Engineer: The starting design is a 93-residue minibinder against a rosid protein, a retrotransposon Copia-like N-terminal domain-containing protein.

Target: MGRIISLDGSNYHIWKGKMQDLLYVKELHVPVFEEKKPEDKTEDQWKLLHRQVCGLIRQWVDDNVRNHIENETDARSLWLKLEQM

Starting binder: GPAEIARATEALARRGVRELRRFIREFAPRAAPYGDPDLQALLRLARRRLARLERMLRDGTLPPDTVGFLYRSAHGVMISARRILAEVIAENQ

Here is the predicted structure of the unmutated complex.
């Protein structure tokens, strides 16, 4: 779908809304917005989900932003880091 | 205390059910003409959240963390669905 844009440091507010929408559409929102693992997931499933979400978010940021988050494996930490930037 | 948490959790679950039912009733007909797969995905998620809360209320099993999660997820779905529908409507004007 052509709704998402890349985060470039000047468009965070718009990017945030579009990324949140994508996360809900793909059902990848839980590791971003919840601190606690859901009871119906194993630790390995939760860890994989975090990595999947981090990978998705990294696809939609510019190279200079990506350099600051390249090694993040925790989706919530990554999300909060982008918010602070 | 525990009794207060249980009452608040049930109230939150019932509020989630009311809000999701209203949302689905109003949203589904507005989304249907466009056949947009993202709108359909969000509607399915909203229906699953509703069914889960309804089941928990019927069963009387209302873990506060799970109800809180479902309520927050429901609100996120509704916010995103409304935003995407507005975009789809604008794209078809």
């Amino acid at each position: 779908m052509g709704r998402i844009i890349s985060l470039d440091g000047s468009n965070y507010h718009i990017w945030k809304g579009k990324m949140q929408d994508l996360l809900y559409v793909k059902e990848l929102h839980v590791p971003v917005f919840e601190e606690k693992k859901p009871e119906d997931k194993t630790e390995d499933q939760w860890k994989l989900l975090h990595r999947q979400v981090c990978g998705l978010i990294r696809q939609w940021v510019d190279d200079n932003v990506r350099n600051h988050i390249e090694n993040e494996t925790d989706a919530r930490s990554l999300w909060l880091k982008l918010e602070q930037m | 205390g525990p009794a207060e948490i249980a009452r608040a959790t049930e109230a939150l679950a019932r509020r989630g059910v009311r809000e999701l039912r209203r949302f689905i009733r109003e949203f589904a007909p507005r989304a249907a003409p466009y056949g947009d797969p993202d709108l359909q995905a969000l509607l399915r998620l909203a229906r699953r959240r509703l069914a889960r809360l309804e089941r928990m209320l019927r069963d009387g099993t209302l873990p506060p963390d799970t109800v809180g999660f479902l309520y927050r997820s429901a609100h996120g779905v509704m916010i995103s669905a409304r935003r995407i529908l507005a975009e789809v409507i604008a794209e078809n004007q």

How does it sit?

Analyst: It presents mainly its second and third helices. Binder L42, V77, S80 and I84 lie against a helical patch formed by target D21, Y24 and V25. Around them, binder arginines pair with target D21, E27 and E34, while acidic side chains meet target R3, K18 and K36. All structures and outcomes here are computed, with no experimental measurement behind them.

Engineer: With that as the baseline, what does R to Q at position 72 do?

Analyst: It gives a large predicted loss. R72, on helix 3, forms a salt bridge with target E34, and with glutamine the binder has no reliable placement. That loop glutamate probably needs a positive partner.

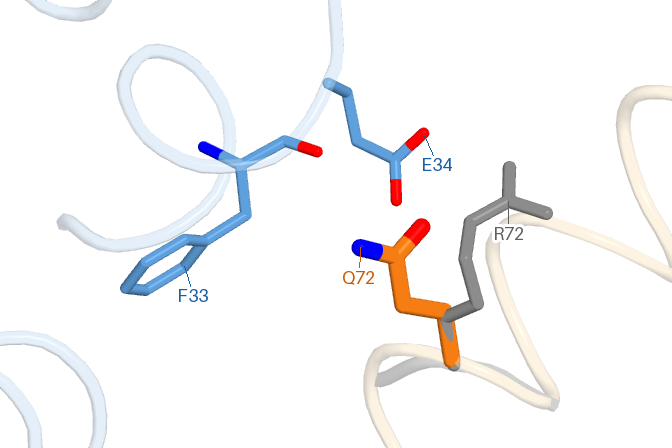
R to Q at position 72, overlaid on the baseline pose near target F33 and E34, with the old side chain gray, the new one orange and target residues blue. Throughout, dashed lines are the polar contacts of just the one model drawn; some don't hold up in repeat predictions, and the text doesn't count them.

Engineer: And R to N at position 83, further along that helix?

Analyst: The rank is essentially unchanged. R83 lies against target G17 and D21, hydrogen-bonding to the backbone of the first and forming a salt bridge with the second. Asparagine only grazes D21, so those bonds appear dispensable. The baseline keeps arginine.

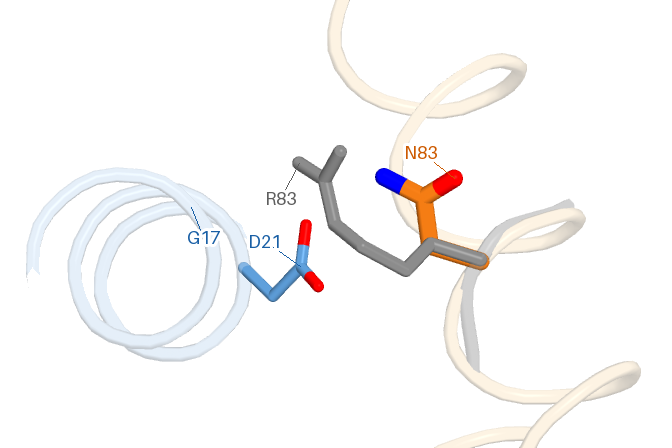
R to N at position 83, with target G17 and D21.

Engineer: What about R to Q at position 83?

Analyst: That candidate ranks far lower and has no dependable pose. Glutamine is only one methylene longer than asparagine, and both lack the charge, so the lost salt bridge to target D21 does not explain the difference.

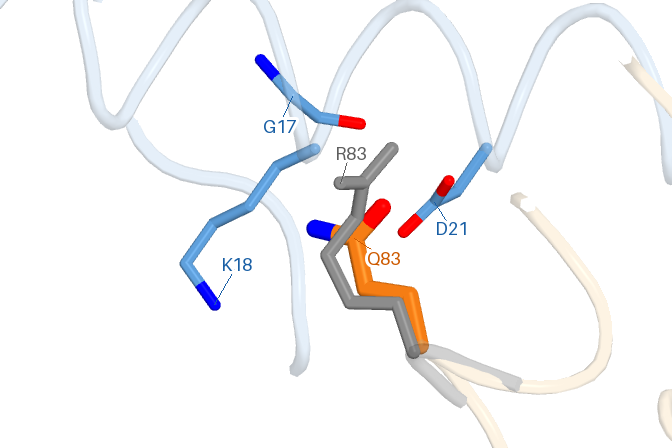
R to Q at position 83, overlaid on the baseline pose near target G17, K18 and D21.

Engineer: How does F to R at position 69 fare?

Analyst: The modelled interface improves, and this becomes the baseline. On helix 3, phenylalanine rests against target V30 and E34, whereas arginine lies along E34 and P38. A long side chain with a polar tip plausibly suits this charged loop better than an aromatic ring.

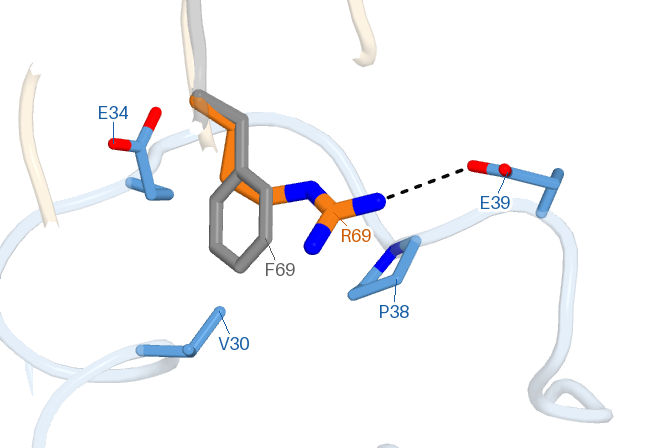
F to R at position 69, with target V30, E34, P38 and E39.

Engineer: And R to K at position 69?

Analyst: It is expected to hurt badly. Arginine's packing against target E34 and P38 gives way to an uncertain binding mode. Positive charge alone is apparently insufficient, and the flat guanidinium group may offer a surface that lysine lacks.

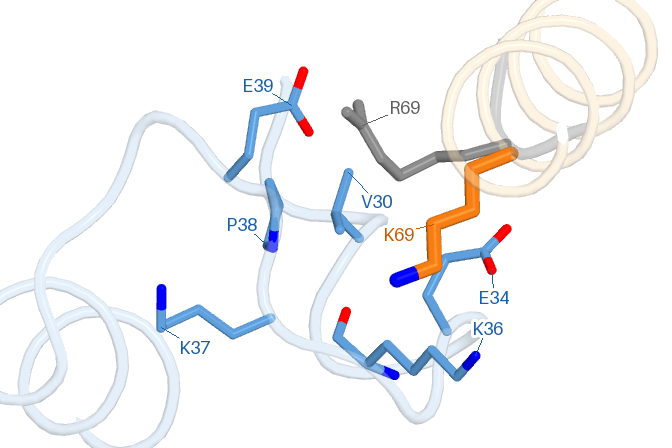
R to K at position 69, overlaid on the baseline pose near target E34, P38 and E39.

Engineer: On helix 2, what comes of R to L at position 48?

Analyst: A large predicted loss, with no well-defined complex. R48 forms a salt bridge with target E27. Leucine can neither balance that charge nor donate a hydrogen bond, which likely accounts for the drop.

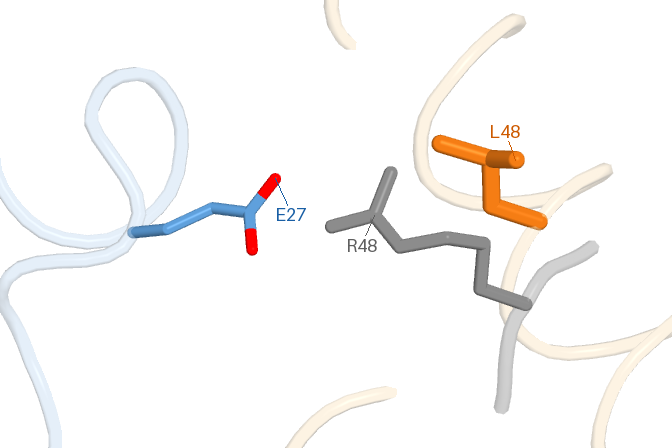
R to L at position 48, with target E27.

Engineer: What happens with V to Y at position 77?

Analyst: It ranks higher and is carried forward. From helix 3, valine touches only target Y24. Tyrosine keeps that contact, extends to H29 and hydrogen-bonds to E27, while binder S73 also settles against H29. The ring seems to fill available space and bring its hydroxyl to an acceptor.

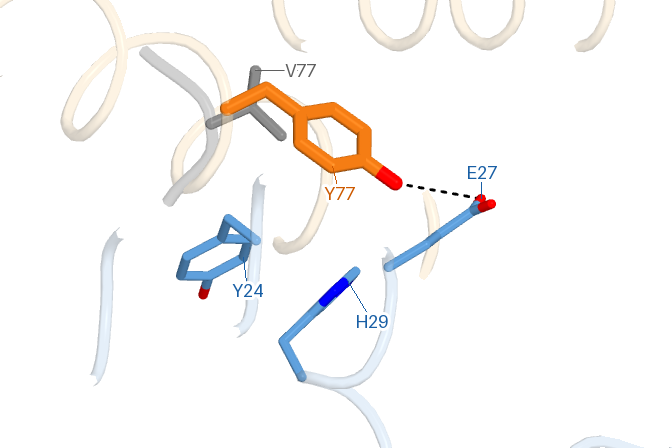
V to Y at position 77, with target Y24, E27 and H29.

Engineer: Next door, what about G to A at position 76?

Analyst: The modelled interface deteriorates sharply. Glycine just brushes target Y24, and alanine leaves the binder without a convincing pose. Although alanine generally favors helices, there may be no room for its methyl group beside that ring.

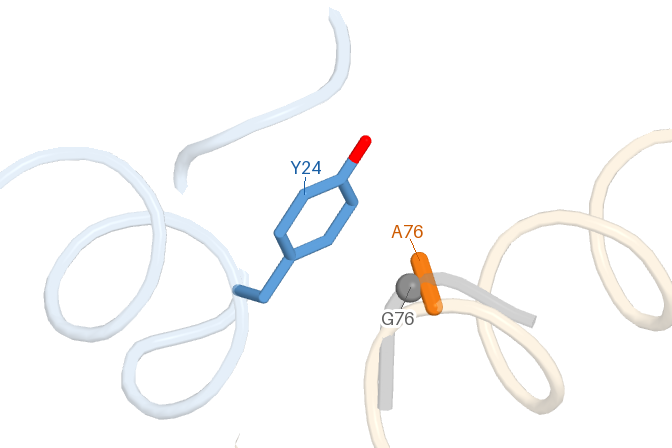
G to A at position 76, with target Y24.

Engineer: How does D to R at position 65 compare?

Analyst: It comes out about level, so aspartate stays. This helix 3 residue trades a salt bridge with target K36 for one with E39, while lying against K36 and E39 and hydrogen-bonding to the K37 backbone. The target loop offers both charges, which may be why either sign serves.

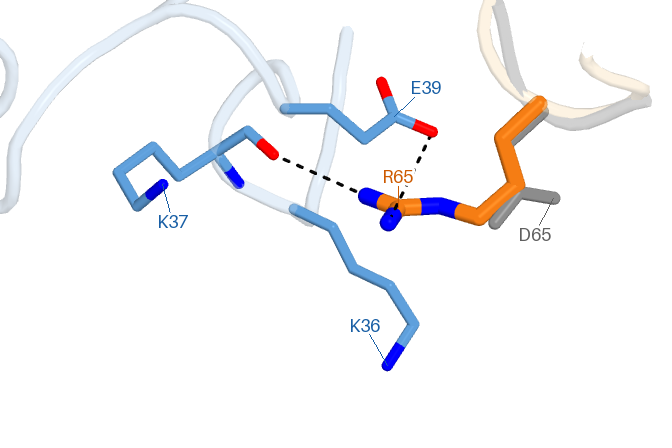
D to R at position 65, with target K36, K37 and E39.

Engineer: And R to K at position 49?

Analyst: There is no appreciable predicted change, and arginine remains. Both side chains reach from helix 2 to form a salt bridge with target E27, suggesting that either positive group will do here.

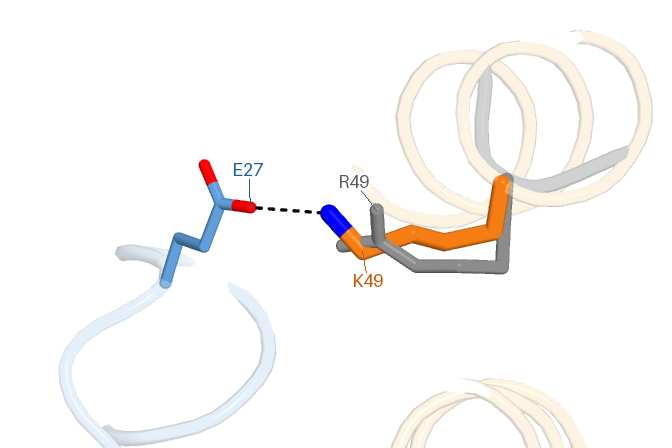
R to K at position 49, with target E27.

Engineer: What does R to Y at position 83 give?

Analyst: It ranks far below the baseline. Arginine's contacts with target G17 and D21 are replaced by no trustworthy arrangement. A rigid ring may fit poorly against this stretch of target helix.

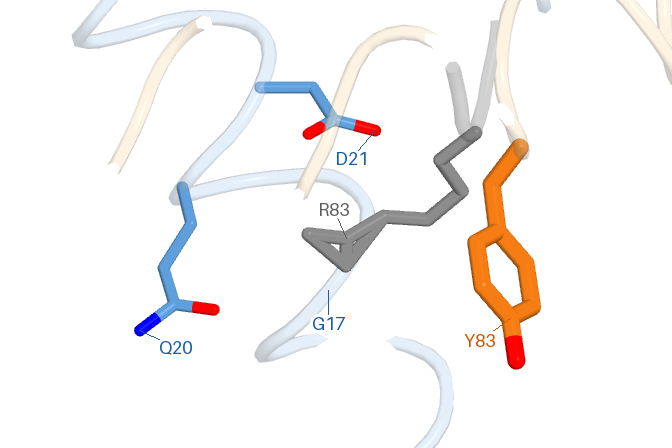
R to Y at position 83, overlaid on the baseline pose near target G17, Q20 and D21.

Engineer: What about S to A at position 80?

Analyst: The rank holds roughly steady, and serine is retained. On helix 3, serine touches target D21 and hydrogen-bonds to it, while alanine keeps only the packing. Small size may matter more than the hydroxyl.

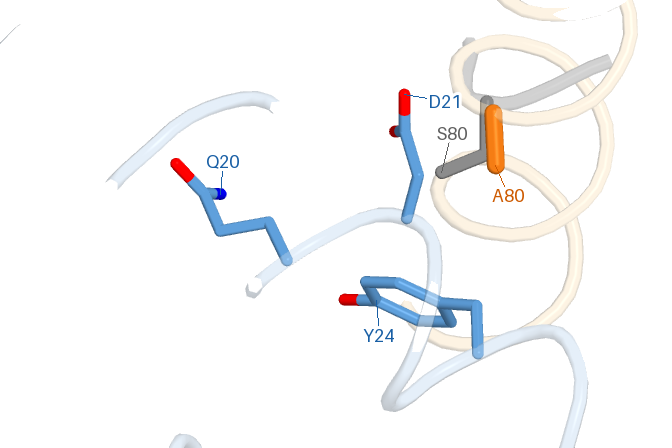
S to A at position 80, with target Q20, D21 and Y24.

Engineer: And R to S at position 69?

Analyst: The predicted loss is large. Arginine covers target E34 and P38, whereas serine scarcely reaches E34. It is probably too short to span the gap to the loop.

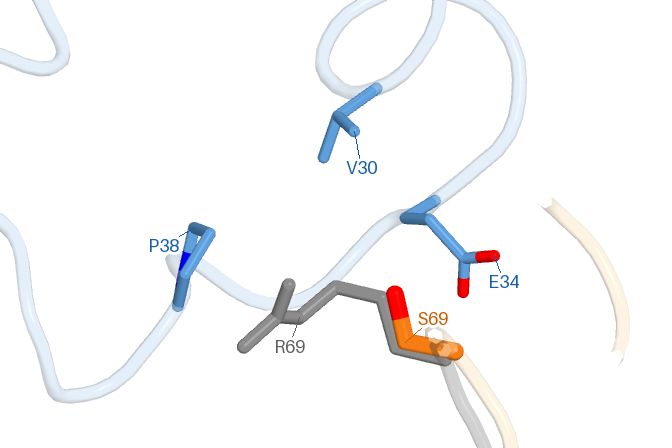
R to S at position 69, with target V30, E34 and P38.

Engineer: How does S to Y at position 73 turn out?

Analyst: It is expected to hurt considerably. Serine, on helix 3, rests against target H29 and hydrogen-bonds to it. Tyrosine touches H29, V30 and E34 and bonds to E34 instead, but binder D65 loses its salt bridge with target K36, and binder T66 its hydrogen bond to target E39. The bulk may displace the loop, so added local contacts come at a cost elsewhere.

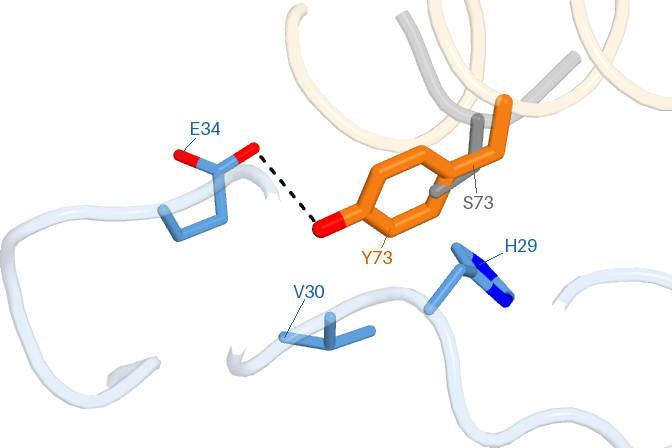
S to Y at position 73, with target H29, V30 and E34.

Engineer: What follows from S to E at position 80?

Analyst: The modelled interface deteriorates severely, and the pose becomes uncertain. Where serine bonds to target D21, glutamate would put a larger, negative group beside that aspartate. Crowding and repulsion could both contribute.

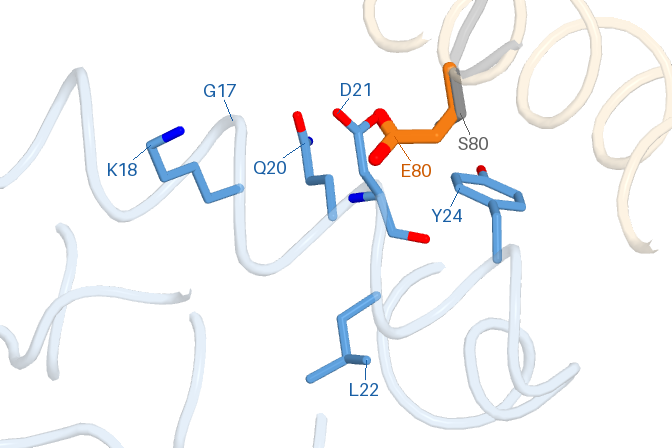
S to E at position 80, overlaid on the baseline pose near target K18, D21 and Y24.

Engineer: And R to Q at position 69?

Analyst: It ranks about the same, and arginine stays. Glutamine gives up target P38 but still lies against E34 and adds a hydrogen bond to the K36 backbone. Charge therefore looks optional. Reach and a flat polar end, shared by arginine and glutamine, may be what counts.

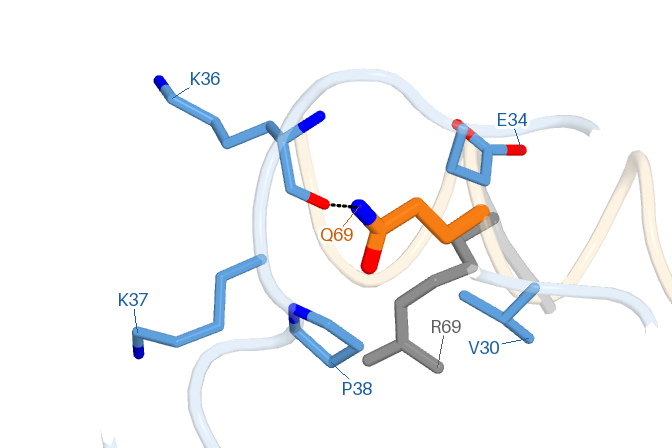
R to Q at position 69, with target E34, K36 and P38.

Engineer: What is the effect of L to H at position 45?

Analyst: It brings a predicted gain and joins the baseline. Leucine, on helix 2, simply rests against target E27. Histidine packs against V25 and E27 and hydrogen-bonds to both the V25 backbone and E27. Its ring nitrogens seem to satisfy polar groups that leucine can only cover.

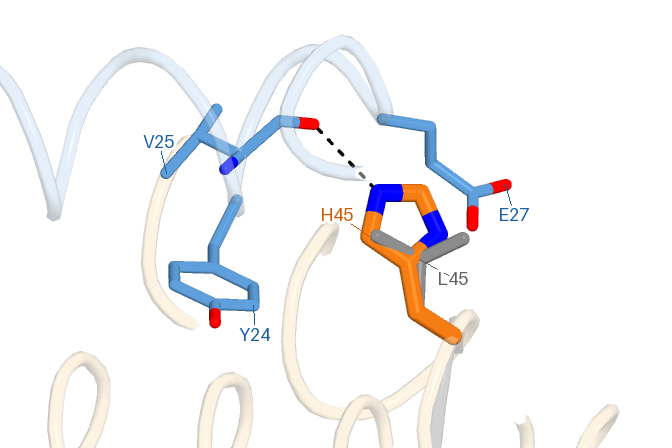
L to H at position 45, with target Y24, V25 and E27.

Engineer: What about R to F at position 83?

Analyst: That candidate ranks far lower. Arginine's packing and salt bridge with target D21 go, and no clear pose emerges. Both aromatics fare poorly here, perhaps through bulk, though the contacts still leave the contrast between asparagine and glutamine unexplained.

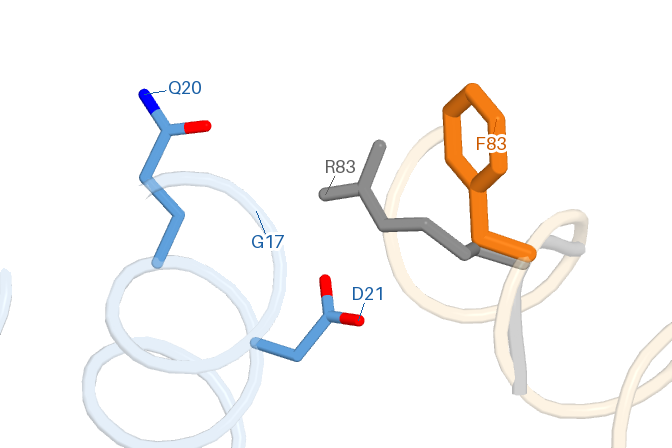
R to F at position 83, overlaid on the baseline pose near target G17, Q20 and D21.

Engineer: And D to Q at position 36?

Analyst: The predicted effect is negligible, so aspartate is kept. This binder loop residue loses its salt bridge with target R3 and makes no lasting contact, and binder H45 loses its bond to target E27. In the baseline, binder D38, E87 and E91 also pair with R3, which may make D36 redundant.

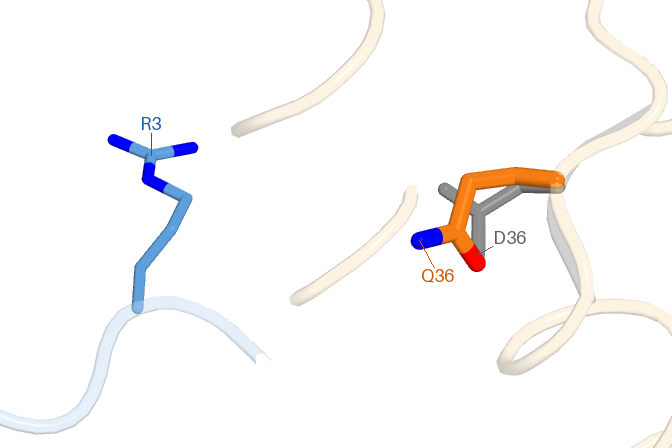
D to Q at position 36, with target R3.

Engineer: Which design is best overall?

Analyst: The one combining F to R at position 69, V to Y at position 77 and L to H at position 45. It ranks far above the start, with a confidently predicted interface in which binder R69 also forms a salt bridge with target E39.

Final binder: GPAEIARATEALARRGVRELRRFIREFAPRAAPYGDPDLQALLRHARRRLARLERMLRDGTLPPDTVGRLYRSAHGYMISARRILAEVIAENQ

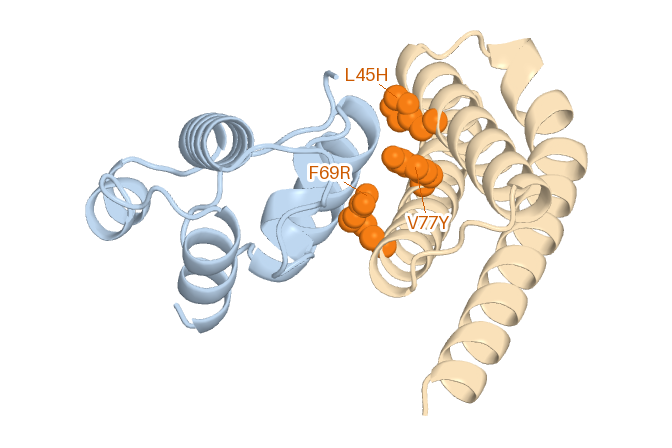
The final complex, with the target pale blue, the binder pale orange and the side chains that differ from the start as orange spheres.

Engineer: So what does this target want from a binder?

Analyst: The predictions favor arginine at binder positions 48 and 72, facing target E27 and E34. They also favor side chains that both pack and hydrogen-bond: histidine at 45 against target V25 and E27, tyrosine at 77 across Y24, H29 and E27, and arginine or glutamine at 69 along the E34 loop. Small residues are preferred elsewhere on helix 3, with serine at 73, glycine at 76, and serine or alanine at 80. Position 83 accepts arginine or asparagine, while 36, 49 and 65 tolerate the substitutions tried.

The models argue against removing the charge at 48 or 72, adding bulk at 73 or 76, or placing glutamate at 80 beside target D21. They also disfavor lysine or serine at 69, and glutamine or an aromatic ring at 83.